Changing a minibinder against the flagellar assembly factor FliW

Our target is the bacterial flagellar assembly factor FliW: MSDSETGAKEMIVIKSSRFGDLEVAKETLIEFPTGLIGFPKANTFIMIDHKPPFSWLQSAEDPNLAFVVIDGFEFGQAFDLKPPLGDKDCDFQPDDEYAILLIVTVRPDPRQTTANLKAPLFVNIRNRKGVQVIFDDSRYSTRHPLWTEDAAAPNAQEESPKEDSGLEGEGK

Our starting design is a minibinder of 72 residues: MSLEERFKKEAIEYADDWGYEVVSVELLEEKKSKEYDARRLLLIDKDGNKYQIHIVYYKEDDWFQIANLVKV

The two are predicted to dock like this:
Amino acid sequence: MSDSETGAKEMIVIKSSRFGDLEVAKETLIEFPTGLIGFPKANTFIMIDHKPPFSWLQSAEDPNLAFVVIDGFEFGQAFDLKPPLGDKDCDFQPDDEYAILLIVTVRPDPRQTTANLKAPLFVNIRNRKGVQVIFDDSRYSTRHPLWTEDAAAPNAQEESPKEDSGLEGEGK
Amino acid sequence: MSLEERFKKEAIEYADDWGYEVVSVELLEEKKSKEYDARRLLLIDKDGNKYQIHIVYYKEDDWFQIANLVKV
């Protein structure tokens, strides 16, 4: 699957209504064997960095499907969110490194922009497989605000869907 | 208000926040489970521009998350 050769990587083209054709190394793909909530057949994604702290998670299968995400470890207080150990699809082991991605709903007013802490995405760094899990714990909100009185809000205006479909999809 | 009407309201209000004056909403796809109801909707604004919006309703939270809005 992965391309480990020096300087020569297996490249694929991903179509995106937001970004046009994207030529990416196959090894950068992230697999979600069970898809995302509401999108069980969206099983392959590429992460596109844009304007910190936001990234785009673009479906490789559906050109019209992309999500704004933020790194869960950089957001807020220490989270007690843990991936499901022994998950047969993603094979999370106790010492595996993982990323937490939170789907963001971007609004023109950054104070209204929210992250979904209740249904985080866990990505296993070792094998690049991820899963979205819904936690049954009232401490985690589906609409956790990114901005508070004590923290600067991200510049969500640059991710506007108004100017270029959905959250702005001009890579940079 | 019915769940269908709530989805349409959420979609229209979100589009309006970004300055899109939506005049038509059509259901393209729906996926339901015990925990959620997810819909892909087609929005058409007053100028004829088309958008797809993806909304997930979390039943326990009684909350709508906009997963994606894209001009098509």
């Amino acid at each position: 699957m992965s391309d480990s050769e020096t300087g020569a990587k297996e490249m694929i083209v991903i179509k995106s209504s937001r970004f046009g054709d994207l030529e990416v190394a196959k090894e950068t793909l992230i697999e979600f064997p069970t898809g995302l909530i509401g999108f069980p057949k969206a099983n392959t994604f590429i992460m596109i960095d844009h304007k910190p702290p936001f990234s785009w998670l673009q479906s490789a299968e559906d050109p019209n499907l992309a999500f704004v995400v933020i790194d869960g470890f950089e957001f807020g207080q220490a989270f007690d969110l843990k991936p499901p150990l022994g998950d047969k699809d993603c094979d999370f082991q106790p010492d595996d490194e993982y990323a937490i991605l939170l789907i963001v709903t971007v609004r023109p007013d950054p104070r209204q922009t929210t992250a979904n802490l209740k249904a985080p995405l866990f990505v296993n760094i070792r094998n690049r497989k991820g899963v979205q899990v819904i936690f049954d714990d009232s401490r985690y909100s589906t609409r956790h605000p990114l901005w508070t009185e004590d923290a600067a809000a991200p510049n969500a205006q640059e991710e506007s869907p108004k100017e270029d479909s959905g959250l702005e999809g001009e890579g940079k | 208000m019915s769940l269908e009407e709530r989805f349409k309201k959420e979609a229209i209000e979100y589009a309006d926040d970004w300055g899109y004056e939506v005049v038509s909403v059509e259901l393209l796809e729906e996926k339901k489970s015990k925990e959620y109801d997810a819909r892909r909707l087609l929005l058409i604004d007053k100028d004829g521009n088309k958008y797809q919006i993806h909304i997930v309703y979390y039943k326990e939270d009684d909350w709508f998350q906009i997963a994606n809005l894209v001009k098509v």

The binder lays its fourth strand against the target at Thr105. Its sheet covers a largely nonpolar patch that includes target Ile37, Phe39 and Phe67, while its helix meets the target loop from Val106 to Pro108. Every structure and outcome here comes from computation, with nothing measured at the bench.

How should we classify changing binder tyrosine 58 to arginine: affinity-enhancing, affinity-reducing or neutral? Affinity-reducing, by prediction. From the third strand, the tyrosine rests against target Ile37, Ala119 and Ile134 and hydrogen bonds to Asn116. Arginine keeps only Ile134, and the backbone bond to target Thr105 also disappears. A flexible, charged side chain seems a poor match for this nonpolar surface.

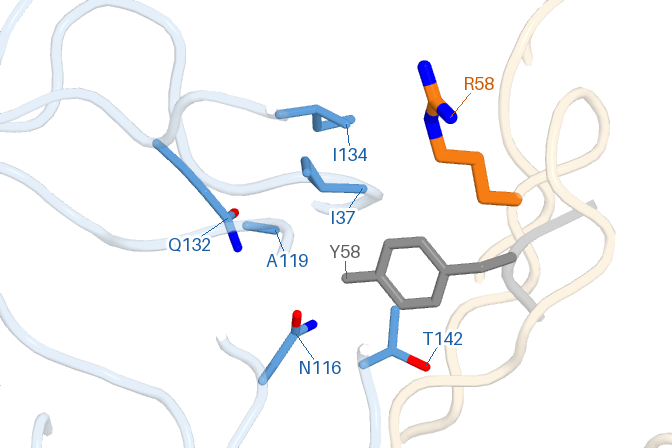
Tyrosine 58 to arginine near target Ile37, Asn116 and Ile134, with the old side chain gray, the new one orange and target residues blue. These views use one predicted model apiece and draw its polar contacts as dashes; only those that persist from model to model count as bonds in the text.

Could changing binder tyrosine 14 to serine boost affinity? No, predicted binding falls sharply. This helix tyrosine hydrogen bonds to the backbone of target Val106 and lies against Arg107. Serine only grazes Arg107, and the binder shifts position, suggesting that a hydroxyl needs the ring's reach to be useful here.

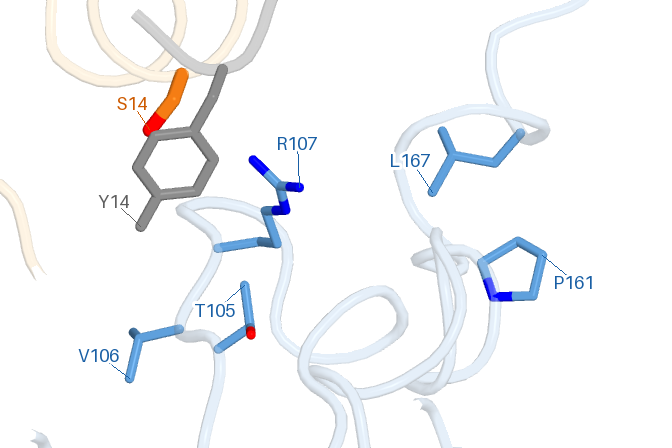
Tyrosine 14 to serine, beside target Val106 and Arg107.

What is changing binder valine 56 to tyrosine likely to do to binding? It is predicted to diminish it greatly. The valine, on the third strand, touches target Ile37. The mutant cannot be placed reliably on the target, so we can only suspect that the ring is too bulky.

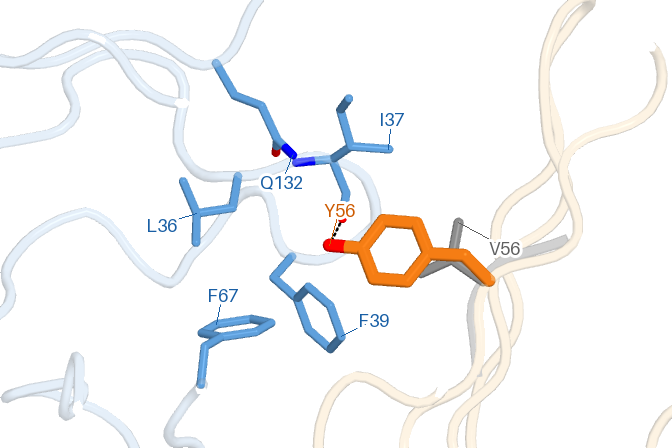
Valine 56 to tyrosine, with target Ile37, Phe39 and Phe67.

Does changing asparagine 68 to glutamine make the binder worse than the best design so far? No, the two are predicted to be about equal. On the fourth strand, asparagine only brushes the target, whereas glutamine hydrogen bonds to the backbones of target Asn64 and Ala66 and meets Leu65. These extra contacts bring no evident benefit, and asparagine stays.

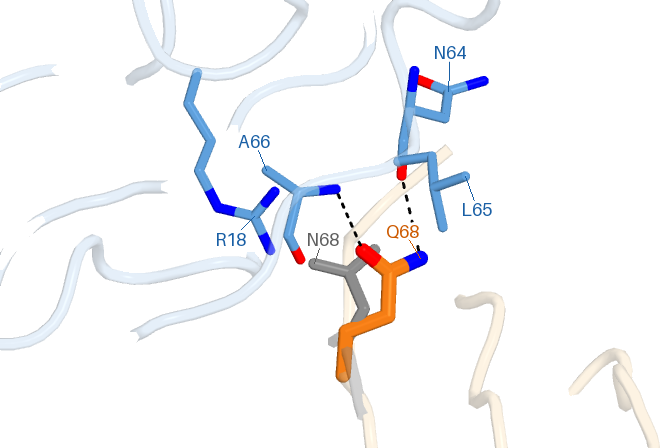
Asparagine 68 to glutamine, near target Asn64, Leu65 and Ala66.

Is changing binder isoleucine 66 to valine enhancing, reducing or neutral for affinity? Enhancing, in the prediction, and this mutant becomes the best design so far. Both residues make the fourth strand's backbone hydrogen bond to target Thr105, but valine, one carbon smaller, gives up the packing against it. The contacts do not explain the gain.

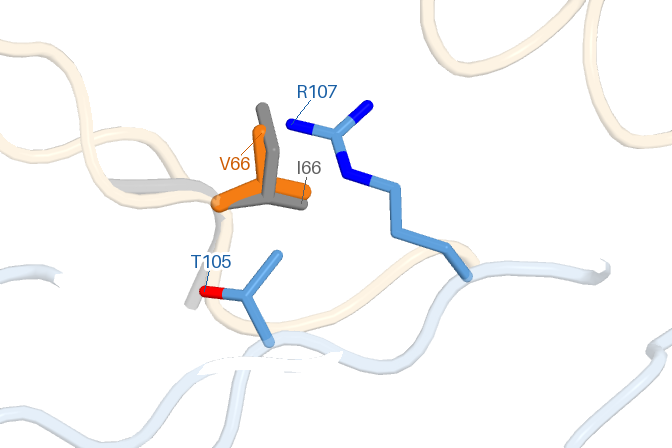
Isoleucine 66 to valine, beside target Thr105 and Arg107.

With Val66 carried forward, could changing binder tryptophan 18 to tyrosine strengthen binding? No, it is expected to weaken it. The helix tryptophan spreads over target Val106, Arg107, Pro108 and Ser160. Tyrosine gains a hydrogen bond to the Val106 backbone but packs only against Pro108, so broad coverage appears to be worth more than the added bond.

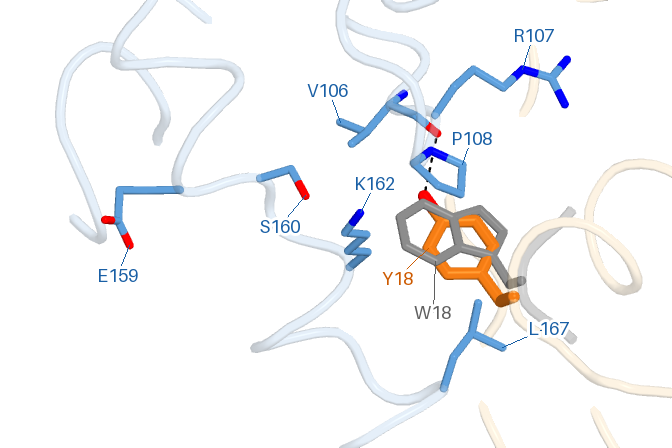
Tryptophan 18 to tyrosine, with target Val106, Arg107 and Pro108.

What should we expect from changing binder tyrosine 20 to phenylalanine? Essentially no effect on predicted binding. This loop tyrosine touches target Lys162 and hydrogen bonds to its backbone, while phenylalanine finds no lasting partner. That interaction probably contributes little, although the tyrosine is retained.

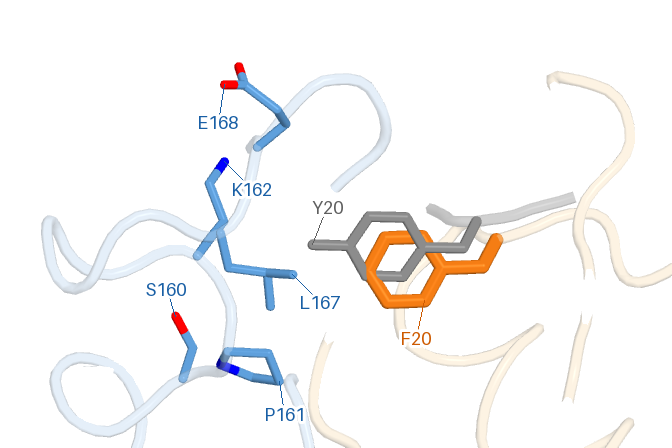
Tyrosine 20 to phenylalanine, near target Pro161 and Lys162.

Is the binder worse off if we change its glutamate 35 to alanine? No, computed binding is equivalent. The loop glutamate leans on target Ile134, which alanine hardly reaches. This contact between a charged residue and a nonpolar one looks dispensable, but removing it gains nothing, so glutamate remains.

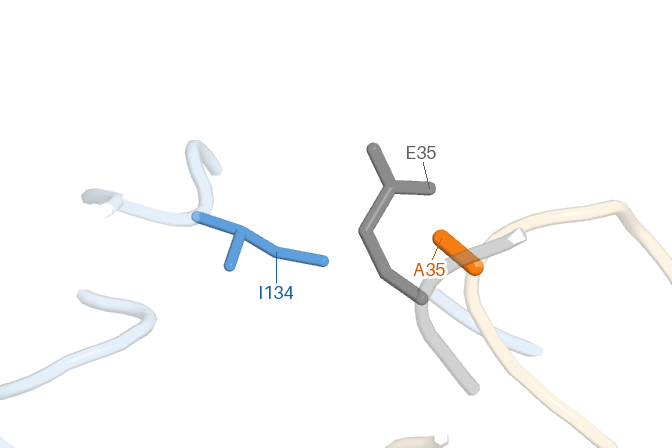
Glutamate 35 to alanine, beside target Ile134.

Where does changing binder glutamine 65 to isoleucine belong: with the gains, the losses or the neutral changes? It is a large predicted loss. From the fourth strand, glutamine lies against target Asn116 and hydrogen bonds to it. Isoleucine has no polar group to offer and meets target Thr142 instead, which suggests that the pairing of the two amides matters.

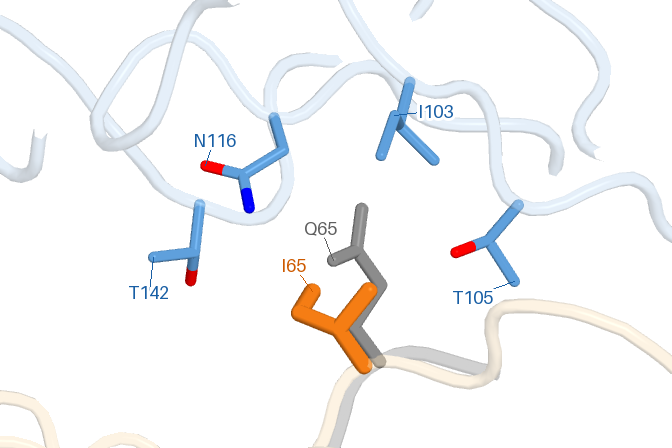
Glutamine 65 to isoleucine, with target Asn116 and Thr142.

Could changing binder tyrosine 36 to serine improve affinity? No, modelled affinity drops. The tyrosine, on the second strand, covers target Ile37 and Gly38, whereas serine scarcely reaches Ile37. Binder Glu60 also loses its salt bridge to target Lys118. The small polar residue probably leaves too much of the nonpolar patch uncovered.

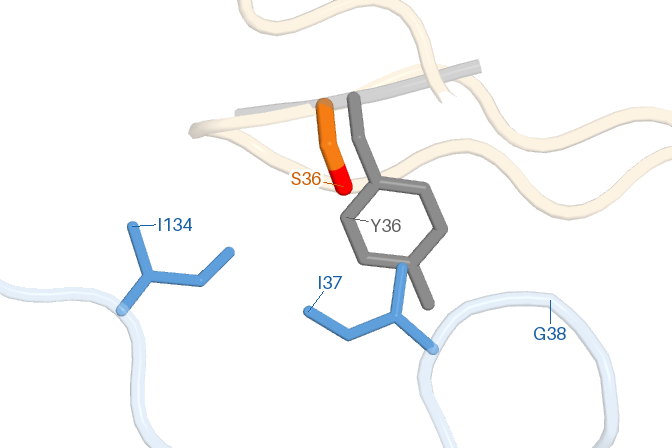
Tyrosine 36 to serine, near target Ile37 and Gly38.

What are two binder changes together, tyrosine 14 to glutamine and histidine 54 to methionine, likely to do? They greatly diminish predicted binding. Beforehand, Tyr14 engages target Val106 and Arg107, and His54, on the third strand, sits against target Phe39 and Leu65. Afterwards there is no trustworthy arrangement to inspect. The earlier serine mutant makes position 14 a suspect, but we cannot divide the blame.

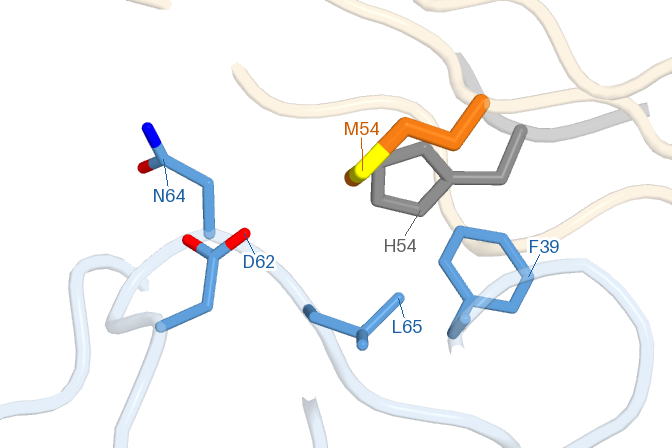
Histidine 54 to methionine, with target Phe39 and Leu65.

Does changing binder alanine 67 to threonine give weaker binding than the best design so far? No, it is predicted to be stronger, and we carry it forward. Alanine, on the fourth strand, touches target Phe67; threonine keeps that contact and reaches Ile103 too. Binder Gln65 also gains a hydrogen bond to target Thr105. The small branched side chain plausibly fills spare room.

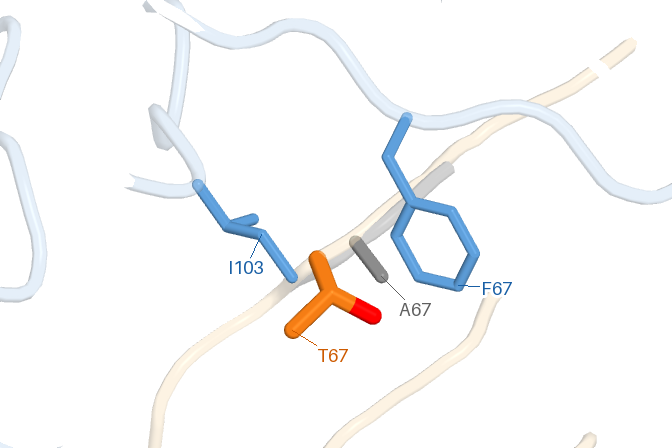
Alanine 67 to threonine, beside target Phe67 and Ile103.

Would you call changing binder tryptophan 63 to glutamine enhancing, reducing or neutral? The prediction is neutral, so tryptophan stays. This fourth-strand residue trades packing against target Arg143 for a hydrogen bond to Thr142. A large ring is apparently not essential here.

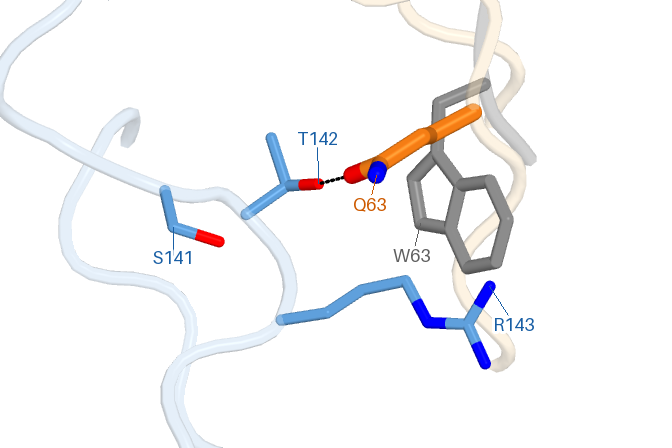
Tryptophan 63 to glutamine, near target Thr142 and Arg143.

Might changing binder tyrosine 51 to glutamate boost binding? No, computed binding is far weaker. This third-strand tyrosine has no consistent target contact, and glutamate merely skims target Pro161. Elsewhere, binder Val56, Thr67 and Asn68 lose contacts with target Ile37, Ile103 and Asn64, respectively, although binder Tyr36 gains some with Gly38. Perhaps the ring supports the binder's own fold, positioning the residues that do face the target.

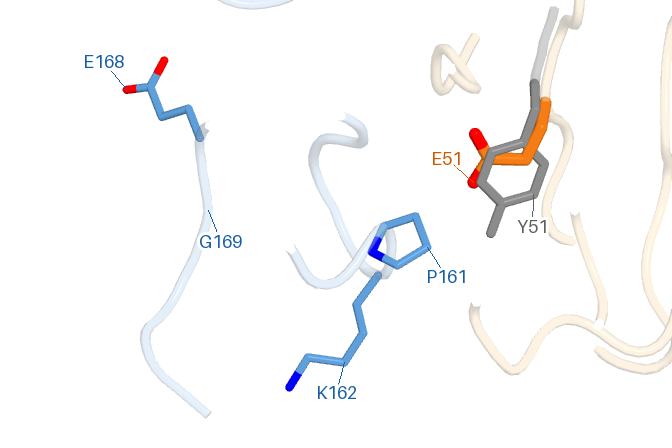
Tyrosine 51 to glutamate, with target Pro161 and Lys162.

What is the likely effect of changing binder aspartate 17 to asparagine? Predicted binding diminishes. Both residues touch target Pro108 from the helix, but only aspartate forms a salt bridge with Arg107. Since their shapes are so similar, the negative charge is probably what counts.

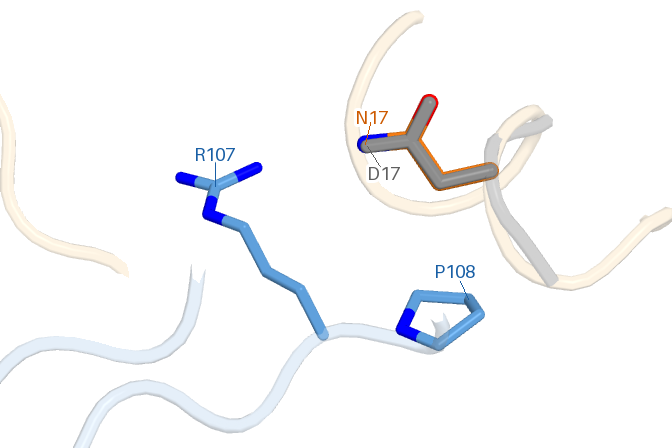
Aspartate 17 to asparagine, beside target Arg107 and Pro108.

Is the binder worse if we change both tyrosine 58 to tryptophan and tryptophan 63 to tyrosine? No, it is predicted to bind better, and both changes are kept. Trp58 gives up the hydrogen bond to target Asn116 but adds Lys118 and Ile134 to the existing packing against Ile37, Ala119 and Thr142. Tyr63 keeps target Arg143 and adds Thr142. Wider coverage may outweigh the lost bonds, including that from binder Gln65 to target Thr105, though neither change can be credited alone.

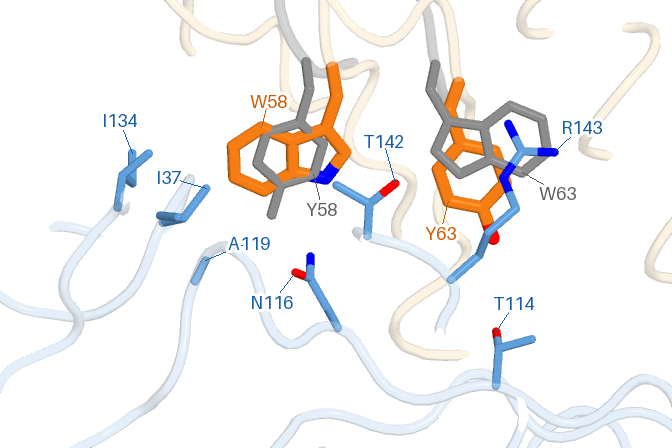
Tyrosine 58 to tryptophan and tryptophan 63 to tyrosine, with target Ile37, Ile134, Thr142 and Arg143.

How would you classify changing binder glutamate 60 to lysine? As neutral for predicted affinity, and it is not adopted. The loop glutamate sits near target Asp136, another negative charge, and lysine turns that pairing into a salt bridge. Why this fails to help is unclear; surrounding water may screen both interactions.

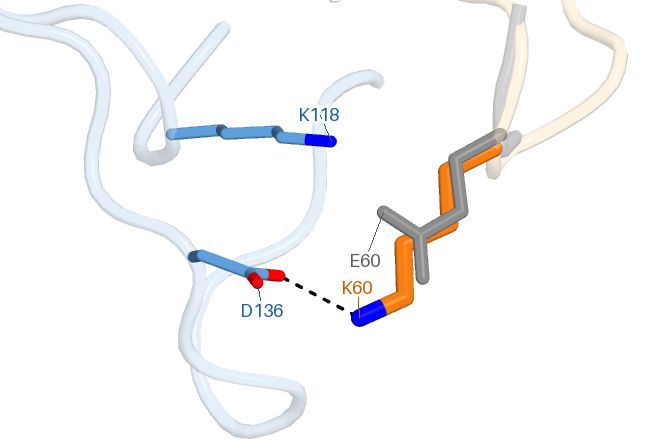
Glutamate 60 to lysine, near target Lys118 and Asp136.

Could changing binder tyrosine 20 to phenylalanine boost binding in the design as it now stands? No, binding is again expected to stay level. Tyrosine now makes only glancing contact with target Glu163, and phenylalanine makes none that persists. There seems little to gain or lose, and tyrosine stays.

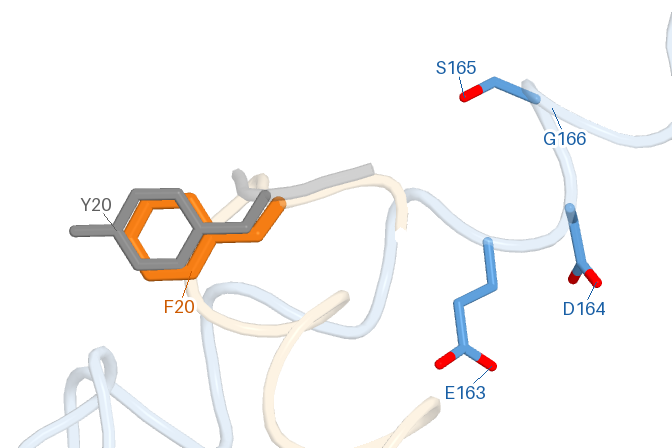
Tyrosine 20 to phenylalanine, beside target Glu163 and Asp164.

The best design overall combines isoleucine 66 to valine, alanine 67 to threonine, tyrosine 58 to tryptophan and tryptophan 63 to tyrosine. It is predicted to bind far better than the starting design, and its interface is modelled with confidence.

Here is its sequence: MSLEERFKKEAIEYADDWGYEVVSVELLEEKKSKEYDARRLLLIDKDGNKYQIHIVYWKEDDYFQVTNLVKV

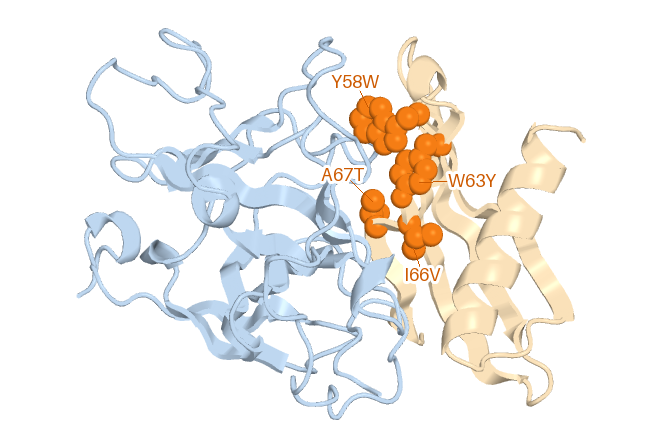
The whole final complex, with the target pale blue, the binder pale orange and the side chains that differ from the start as orange spheres.

So what does FliW want from a binder? Along the binder's helix, the predictions favor tyrosine at 14, a negative charge at 17 and a broad tryptophan ring at 18, all facing target Val106 to Pro108. Around target Ile37, they favor aromatic residues at binder positions 36 and 58 and a compact valine at 56, with Trp58 and Tyr63 doing best as a pair. On the fourth strand, they favor glutamine at 65 to bond with target Asn116, valine at 66 with its backbone bond to target Thr105, and threonine at 67 against target Phe67 and Ile103.

Binder positions 20, 35, 60, 63 and 68 tolerate the single changes tried, even though new hydrogen bonds or a salt bridge there bring no predicted gain. The predictions argue against shrinking the rings at 14, 18 and 36, putting a bulky ring at 56 or arginine at 58, neutralizing Asp17, and making position 65 nonpolar. They also favor keeping binder Tyr51, which appears to matter without holding the target directly.